# Designing a minibinder against a Spirochaeta africana sensory transduction regulator

This site asks one small protein to handle several kinds of chemistry at once. The target, a bacterial sensory transduction regulator from Spirochaeta africana, presents helices and loops in which hydrophobic side chains lie among charged groups and polar backbone. The starting binder is a helical protein of 77 residues.

Target sequence: MKERIRRVTLLFKELGYNIESEEYDEDAYTAGFHRAATPGGFIYIDRECRFLELAYTFLFSARLGAFLRAQMSILQDICYEFGCYYVVRTEGEDIIFTIHSKLYYAGLNYFSLKETLRDLTTAVQAVEEQVGILFDPDIEGSNYEGS

Starting binder: SEEEEIEEFEREARAIGERVYREHGRSLEAFQDAFYEDALDAFERRFPGEPSQEAANAFGRSLRSVNEEALARMRAQ

Co-folded model of the target and the binder:
């Protein structure tokens, strides 16, 4: 587990990412990753899984439900195009839309992580573009979760 | 026609963006919070219930366009 985390985090750092908000327990590791001028994301490493999981979460107001339903076929096509999968759930006044990517440890290296991150980042940006959410790295506090 | 309602919404969204920028243009977060709420109110008025994909696309386009203009103005300050 410890060596797996080291391998993953070193590869992220070699690609120019910063790792933050690390949380460890005996069965899992989570962290945030980010690089300037790009969407960040989350790392999940589970002791029982044979793959690294990467994720990006959109937090939408539940008021956007009708809007998002009208767009869902396009959002699904975006995820499919970039080899990503998604989960949507409603929790209270929020709609949580998460884009996932996975990469098996047997195939994990600098190139495979780079390409997986490129695909995930591109999918996130395409969804942002489709729903009209903009990130500006020059203005701190820009919100990736939109209404 | 729906095309006419979409054009009217897009015009209204630009007007909302200009008003909200005058009121909240000192902070991106304040601008976006106020703009998204007012734009959604306007969208729900014109397209009640389940909007068509075309109307939803117009909403997304308007959000993007207004945000891009606001961000550009903030950078210029």

All interfaces here are computer models, and the effects on binding are predicted from them rather than measured. Each round makes one change to the reference, the best design so far.

## Round 1: A56I

Our calculations indicate that A56I disfavors complex formation. In binder helix 3, alanine rests against target F67 and Q71, with a backbone hydrogen bond to Q71. Isoleucine keeps F67 but trades Q71 for target A66 and A70. Among other shifts, binder E50 loses its salt bridge to target R69. The larger side chain probably cannot fit without displacing its surroundings, and A56 stays.

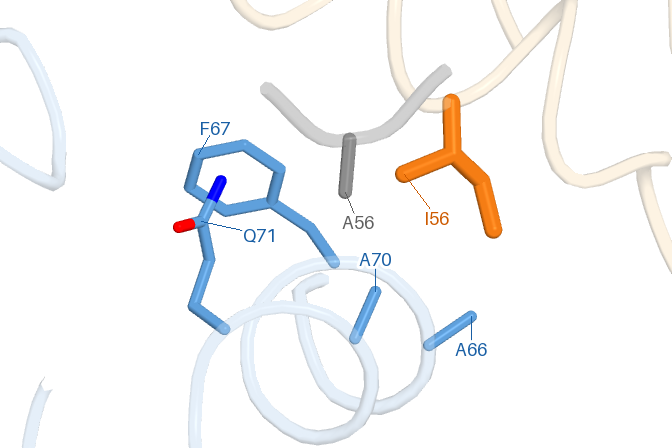
A56I beside target A66, F67, A70 and Q71, with the old side chain gray, the new one orange and target residues blue. Throughout, dashed lines are the polar contacts of just the one model drawn; only those that persist from model to model count as bonds in the text.

## Round 2: E68P

Relative to the reference, E68P makes the predicted interaction weaker. The helix 3 glutamate touches target L134, whereas proline finds no lasting partner, and binder R75 loses its salt bridge to target D136. Proline lacks a backbone amide hydrogen and may distort the helix. The change is dropped.

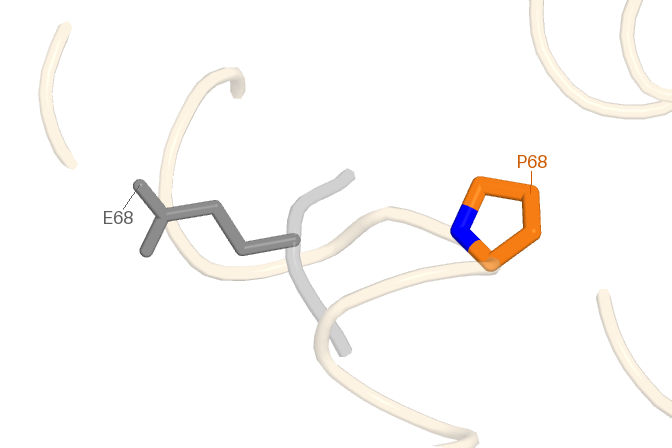
E68P, with the old binder laid onto the new pose and no target residue near enough to draw.

## Round 3: R64Y

R64Y likely makes a tighter binder, according to the models. Arginine in helix 3 lies against target E129 and hydrogen-bonds to its backbone. Tyrosine gives up that bond but covers target E129, G132 and L134, suggesting that a flat ring suits this stretch better than a flexible, charged chain. This variant becomes the reference.

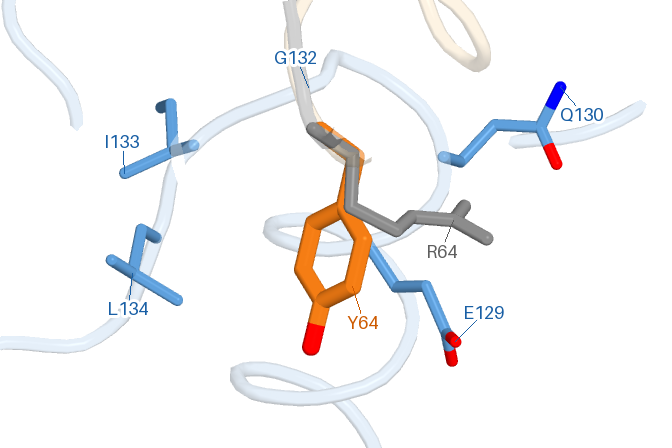
R64Y with target E129, Q130, G132, I133 and L134.

## Round 4: Q32I

For the Q32I variant, computed binding is weaker than that of the reference. The helix 2 glutamine only grazes target L134, and isoleucine makes no consistent contact. So small a difference does not readily explain the result. Q32 is retained.

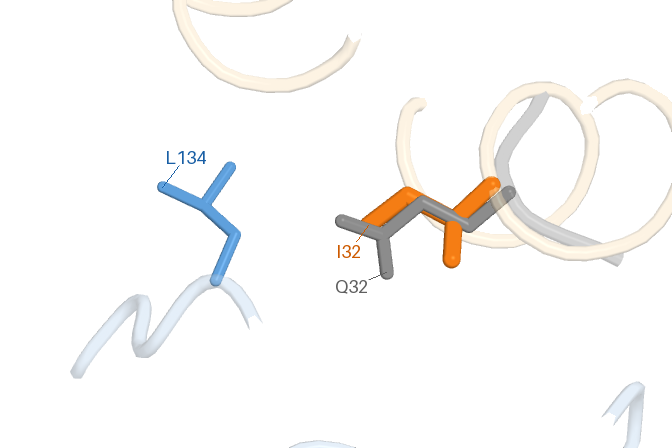
Q32I beside target L134.

## Round 5: R61H

R61H leaves predicted binding basically where it is. Neither arginine nor histidine engages the target steadily from this helix 3 position, which is consistent with the neutral outcome. The reference keeps R61.

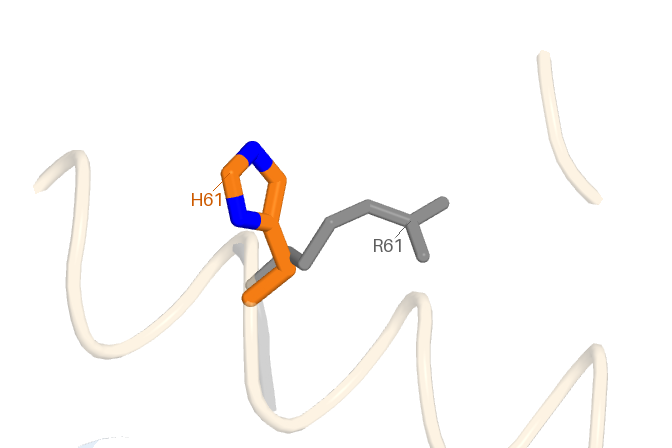
R61H, with no target residue close enough to draw.

## Round 6: E44D

The calculations indicate that E44D makes complex formation less favorable. Both acids form a salt bridge from binder helix 2 to target R63, so the contacts alone do not account for the loss. Aspartate is one methylene shorter and may meet the arginine with poorer geometry. E44 stays.

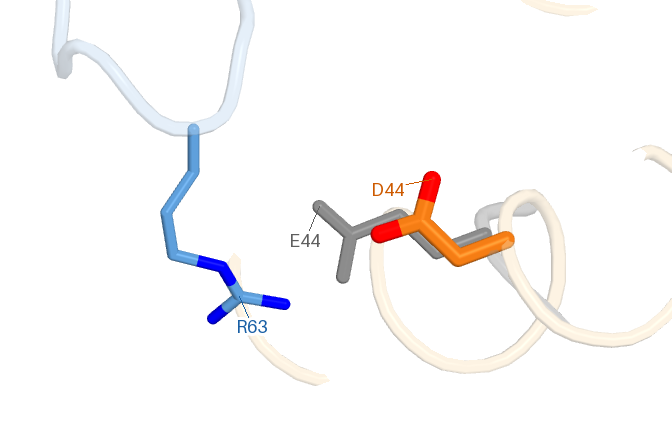
E44D beside target R63.

## Round 7: L63Q

Compared with the reference, L63Q weakens the modelled interaction. Both side chains sit against target G132 from binder helix 3. Glutamine brings a polar amide there without gaining a hydrogen bond to the target, so the cost of shedding water may go unpaid. Leucine is kept.

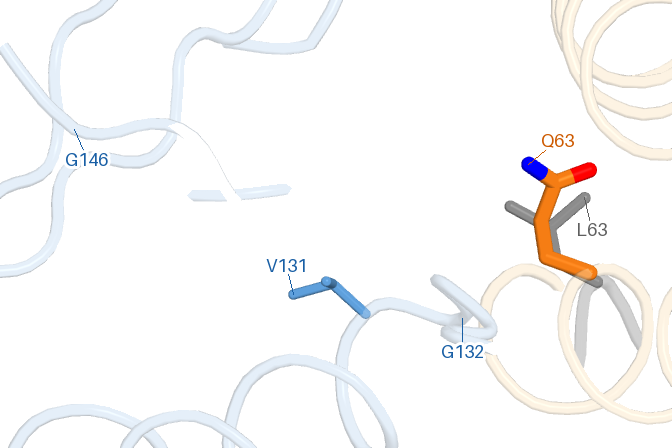
L63Q with target V131, G132 and G146.

## Round 8: E50F

E50F is predicted to make a far looser binder. The glutamate, in a binder loop, touches target A66 and pairs with target R69. With phenylalanine, the binder cannot be placed reliably, so its new contacts are unknown. Exchanging a charge partner for a bulky ring is a plausible cause, and the change is discarded.

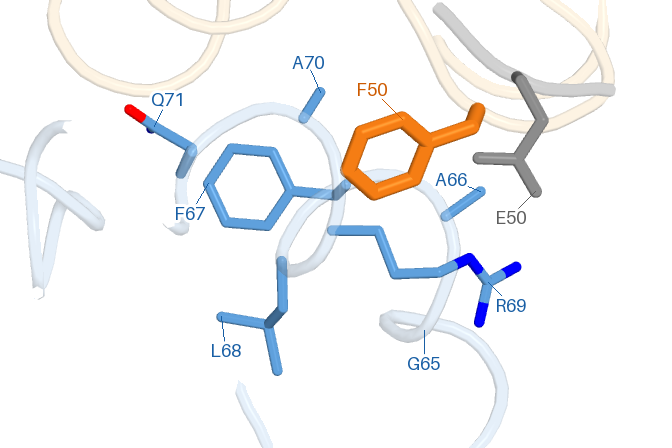
The E50F variant laid onto the earlier design's pose, with target residues G65 through Q71.

## Round 9: D33E

The D33E variant has predicted binding on par with the reference. This helix 2 position has no persistent target contact with either acid, so the extra length appears to reach nothing useful. D33 remains.

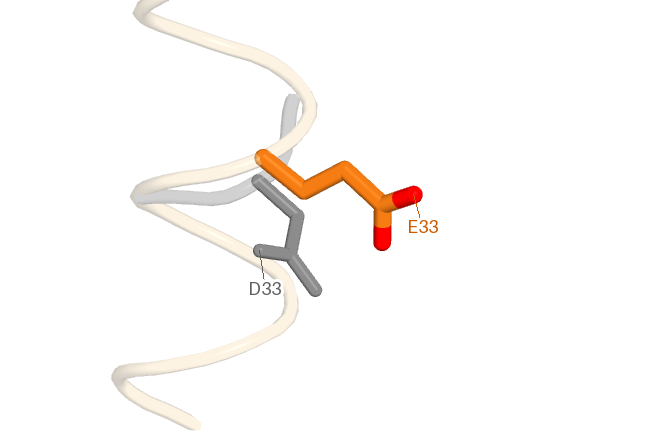
D33E, with no target residue within drawing range.

## Round 10: L40K

L40K pushes predicted binding sharply downward. Leucine in helix 2 nestles against target R63 and L64, while the lysine variant yields no trustworthy arrangement of the complex. Lysine would probably both spoil the hydrophobic fit and place a positive charge beside the target arginine. L40 stays.

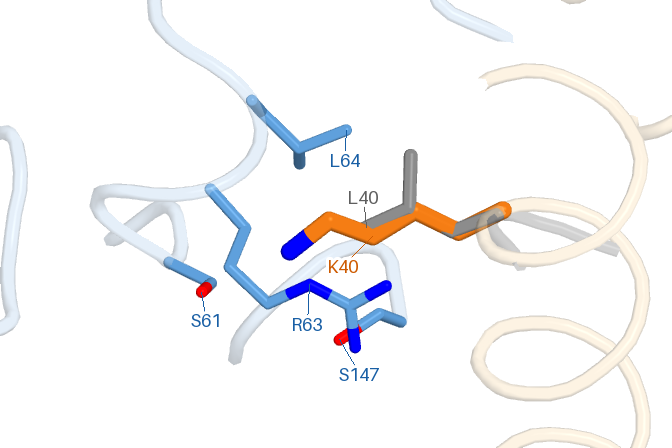
The L40K variant laid onto the earlier design's pose, with target S61, R63, L64 and S147.

## Round 11: L28F

Our calculations indicate that L28F favors complex formation. In the reference, this helix 2 leucine only brushes target L134 and D136. Phenylalanine settles against both, apparently filling a gap. Binder Y36 also gains contact with target L64 and a hydrogen bond to the backbone of target V131. L28F joins R64Y in the reference.

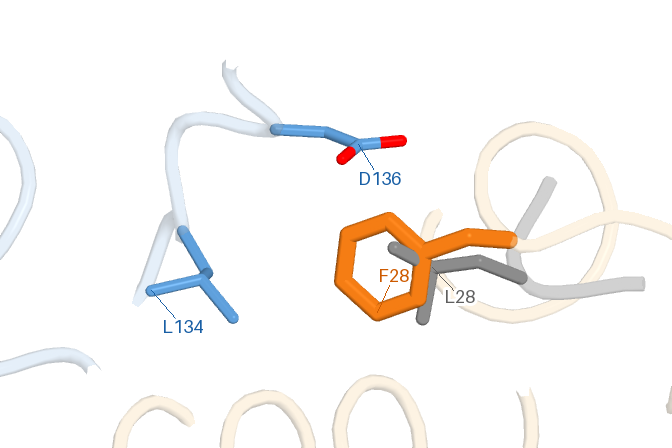
L28F beside target L134 and D136.

## Round 12: E44N

Relative to the reference, E44N makes the predicted interaction much weaker. The salt bridge from helix 2 to target R63 gives way to a glancing contact, and binder Y64 loses touch with target I133. Together with the milder loss from E44D, this suggests that both charge and reach matter. Glutamate is retained.

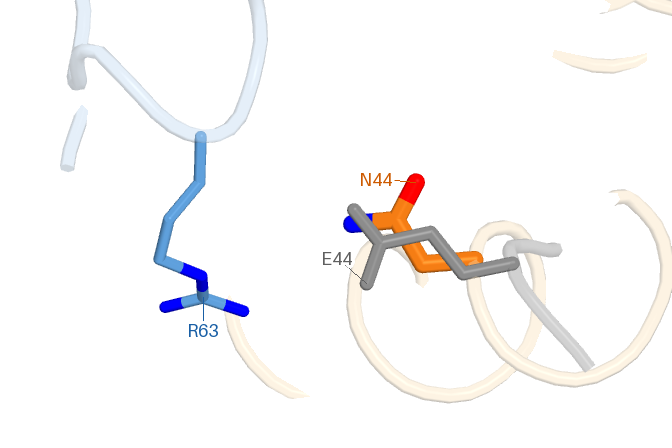
E44N beside target R63.

## Round 13: Y36L

Y36L is expected to make a tighter binder than the reference. In helix 2, leucine keeps the contact with target L64, gives up tyrosine's hydrogen bond to the target V131 backbone and adds target I133. Binder Q32 now meets target L134, while binder F28 and L71 leave target D136 and L134, respectively, for target P137. The smaller hydrophobic side chain may let this target loop seat better. Y36L is carried forward.

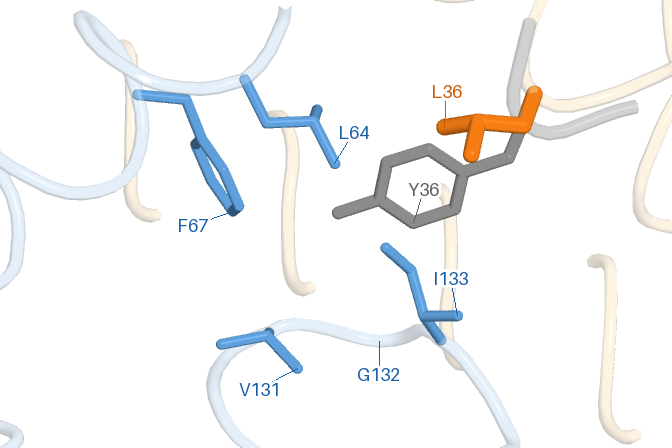
Y36L with target L64, F67, V131, G132 and I133.

## Round 14: F59V

For F59V, modelled binding is about equal to that of the reference. Valine in helix 3 still touches target F67, and binder F43 now reaches that ring too, perhaps making up for the lost bulk. The reference keeps F59.

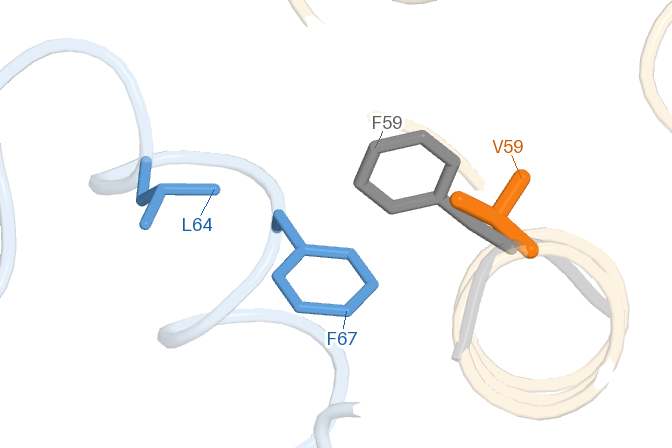
F59V beside target L64 and F67.

## Round 15: D41W

D41W pushes predicted binding essentially nowhere. The helix 2 aspartate forms a salt bridge with target R63, which tryptophan merely skims. Binder E37 picks up a bridge to the same arginine and may compensate. The change is not adopted.

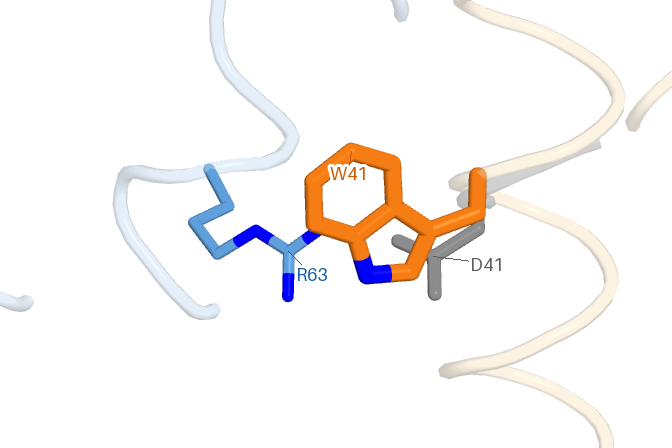
D41W beside target R63.

## Round 16: A56K

The calculations indicate that A56K strongly disfavors complex formation. Alanine in helix 3 sits against target F67, whereas lysine leaves no dependable model of the complex. As with A56I, crowding is a likely cause, perhaps compounded by a charge at a hydrophobic contact. A56 stays.

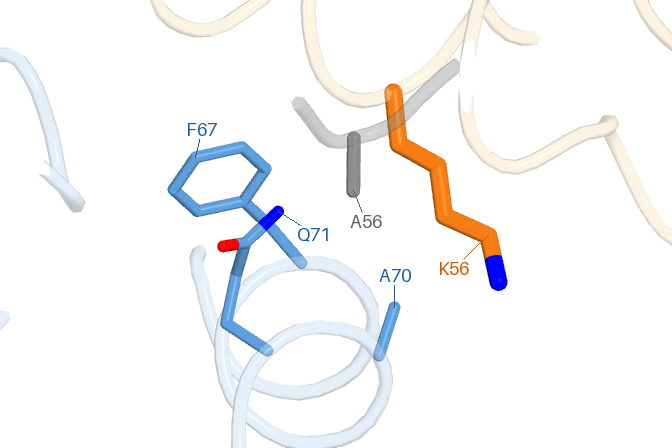
The A56K variant laid onto the earlier design's pose, with target F67, A70 and Q71.

## The final design: L28F+Y36L+R64Y

The best design overall carries L28F+Y36L+R64Y and is predicted to bind far better than the starting binder, with a confidently modelled interface.

Final binder: SEEEEIEEFEREARAIGERVYREHGRSFEAFQDAFLEDALDAFERRFPGEPSQEAANAFGRSLYSVNEEALARMRAQ

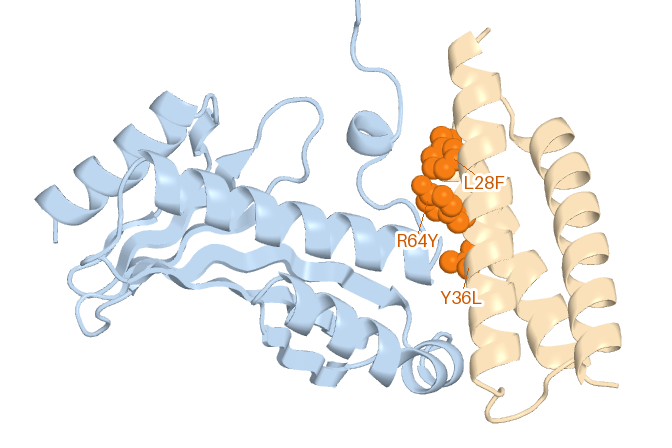
The whole final complex, with the target pale blue, the binder pale orange and the side chains changed by L28F+Y36L+R64Y as orange spheres.

## What this target wants from a binder

The predictions favor well-fitted hydrophobic side chains along the target stretch from E129 to P137: aromatic rings at binder positions 28 and 64, and leucines at 36 and 63. Fit appears to count for more than size alone, and two of the retained changes even surrender a hydrogen bond. In the final model, binder Q32, N67 and R75 supply hydrogen bonds to this stretch's backbone.

Around the target's arginines, the predictions favor glutamate at binder position 44 for target R63 and at binder position 50 for target R69, with binder L40 against target R63 and L64. Facing target F67, they favor a small alanine at binder position 56. Binder positions 33, 41, 59 and 61 each tolerate the one replacement tried.

On the binder, the models argue against bulk at 56, lysine at 40, shortening or neutralizing E44, and phenylalanine at 50. They also disfavor a polar amide at 63, isoleucine at 32 and proline at 68 in helix 3.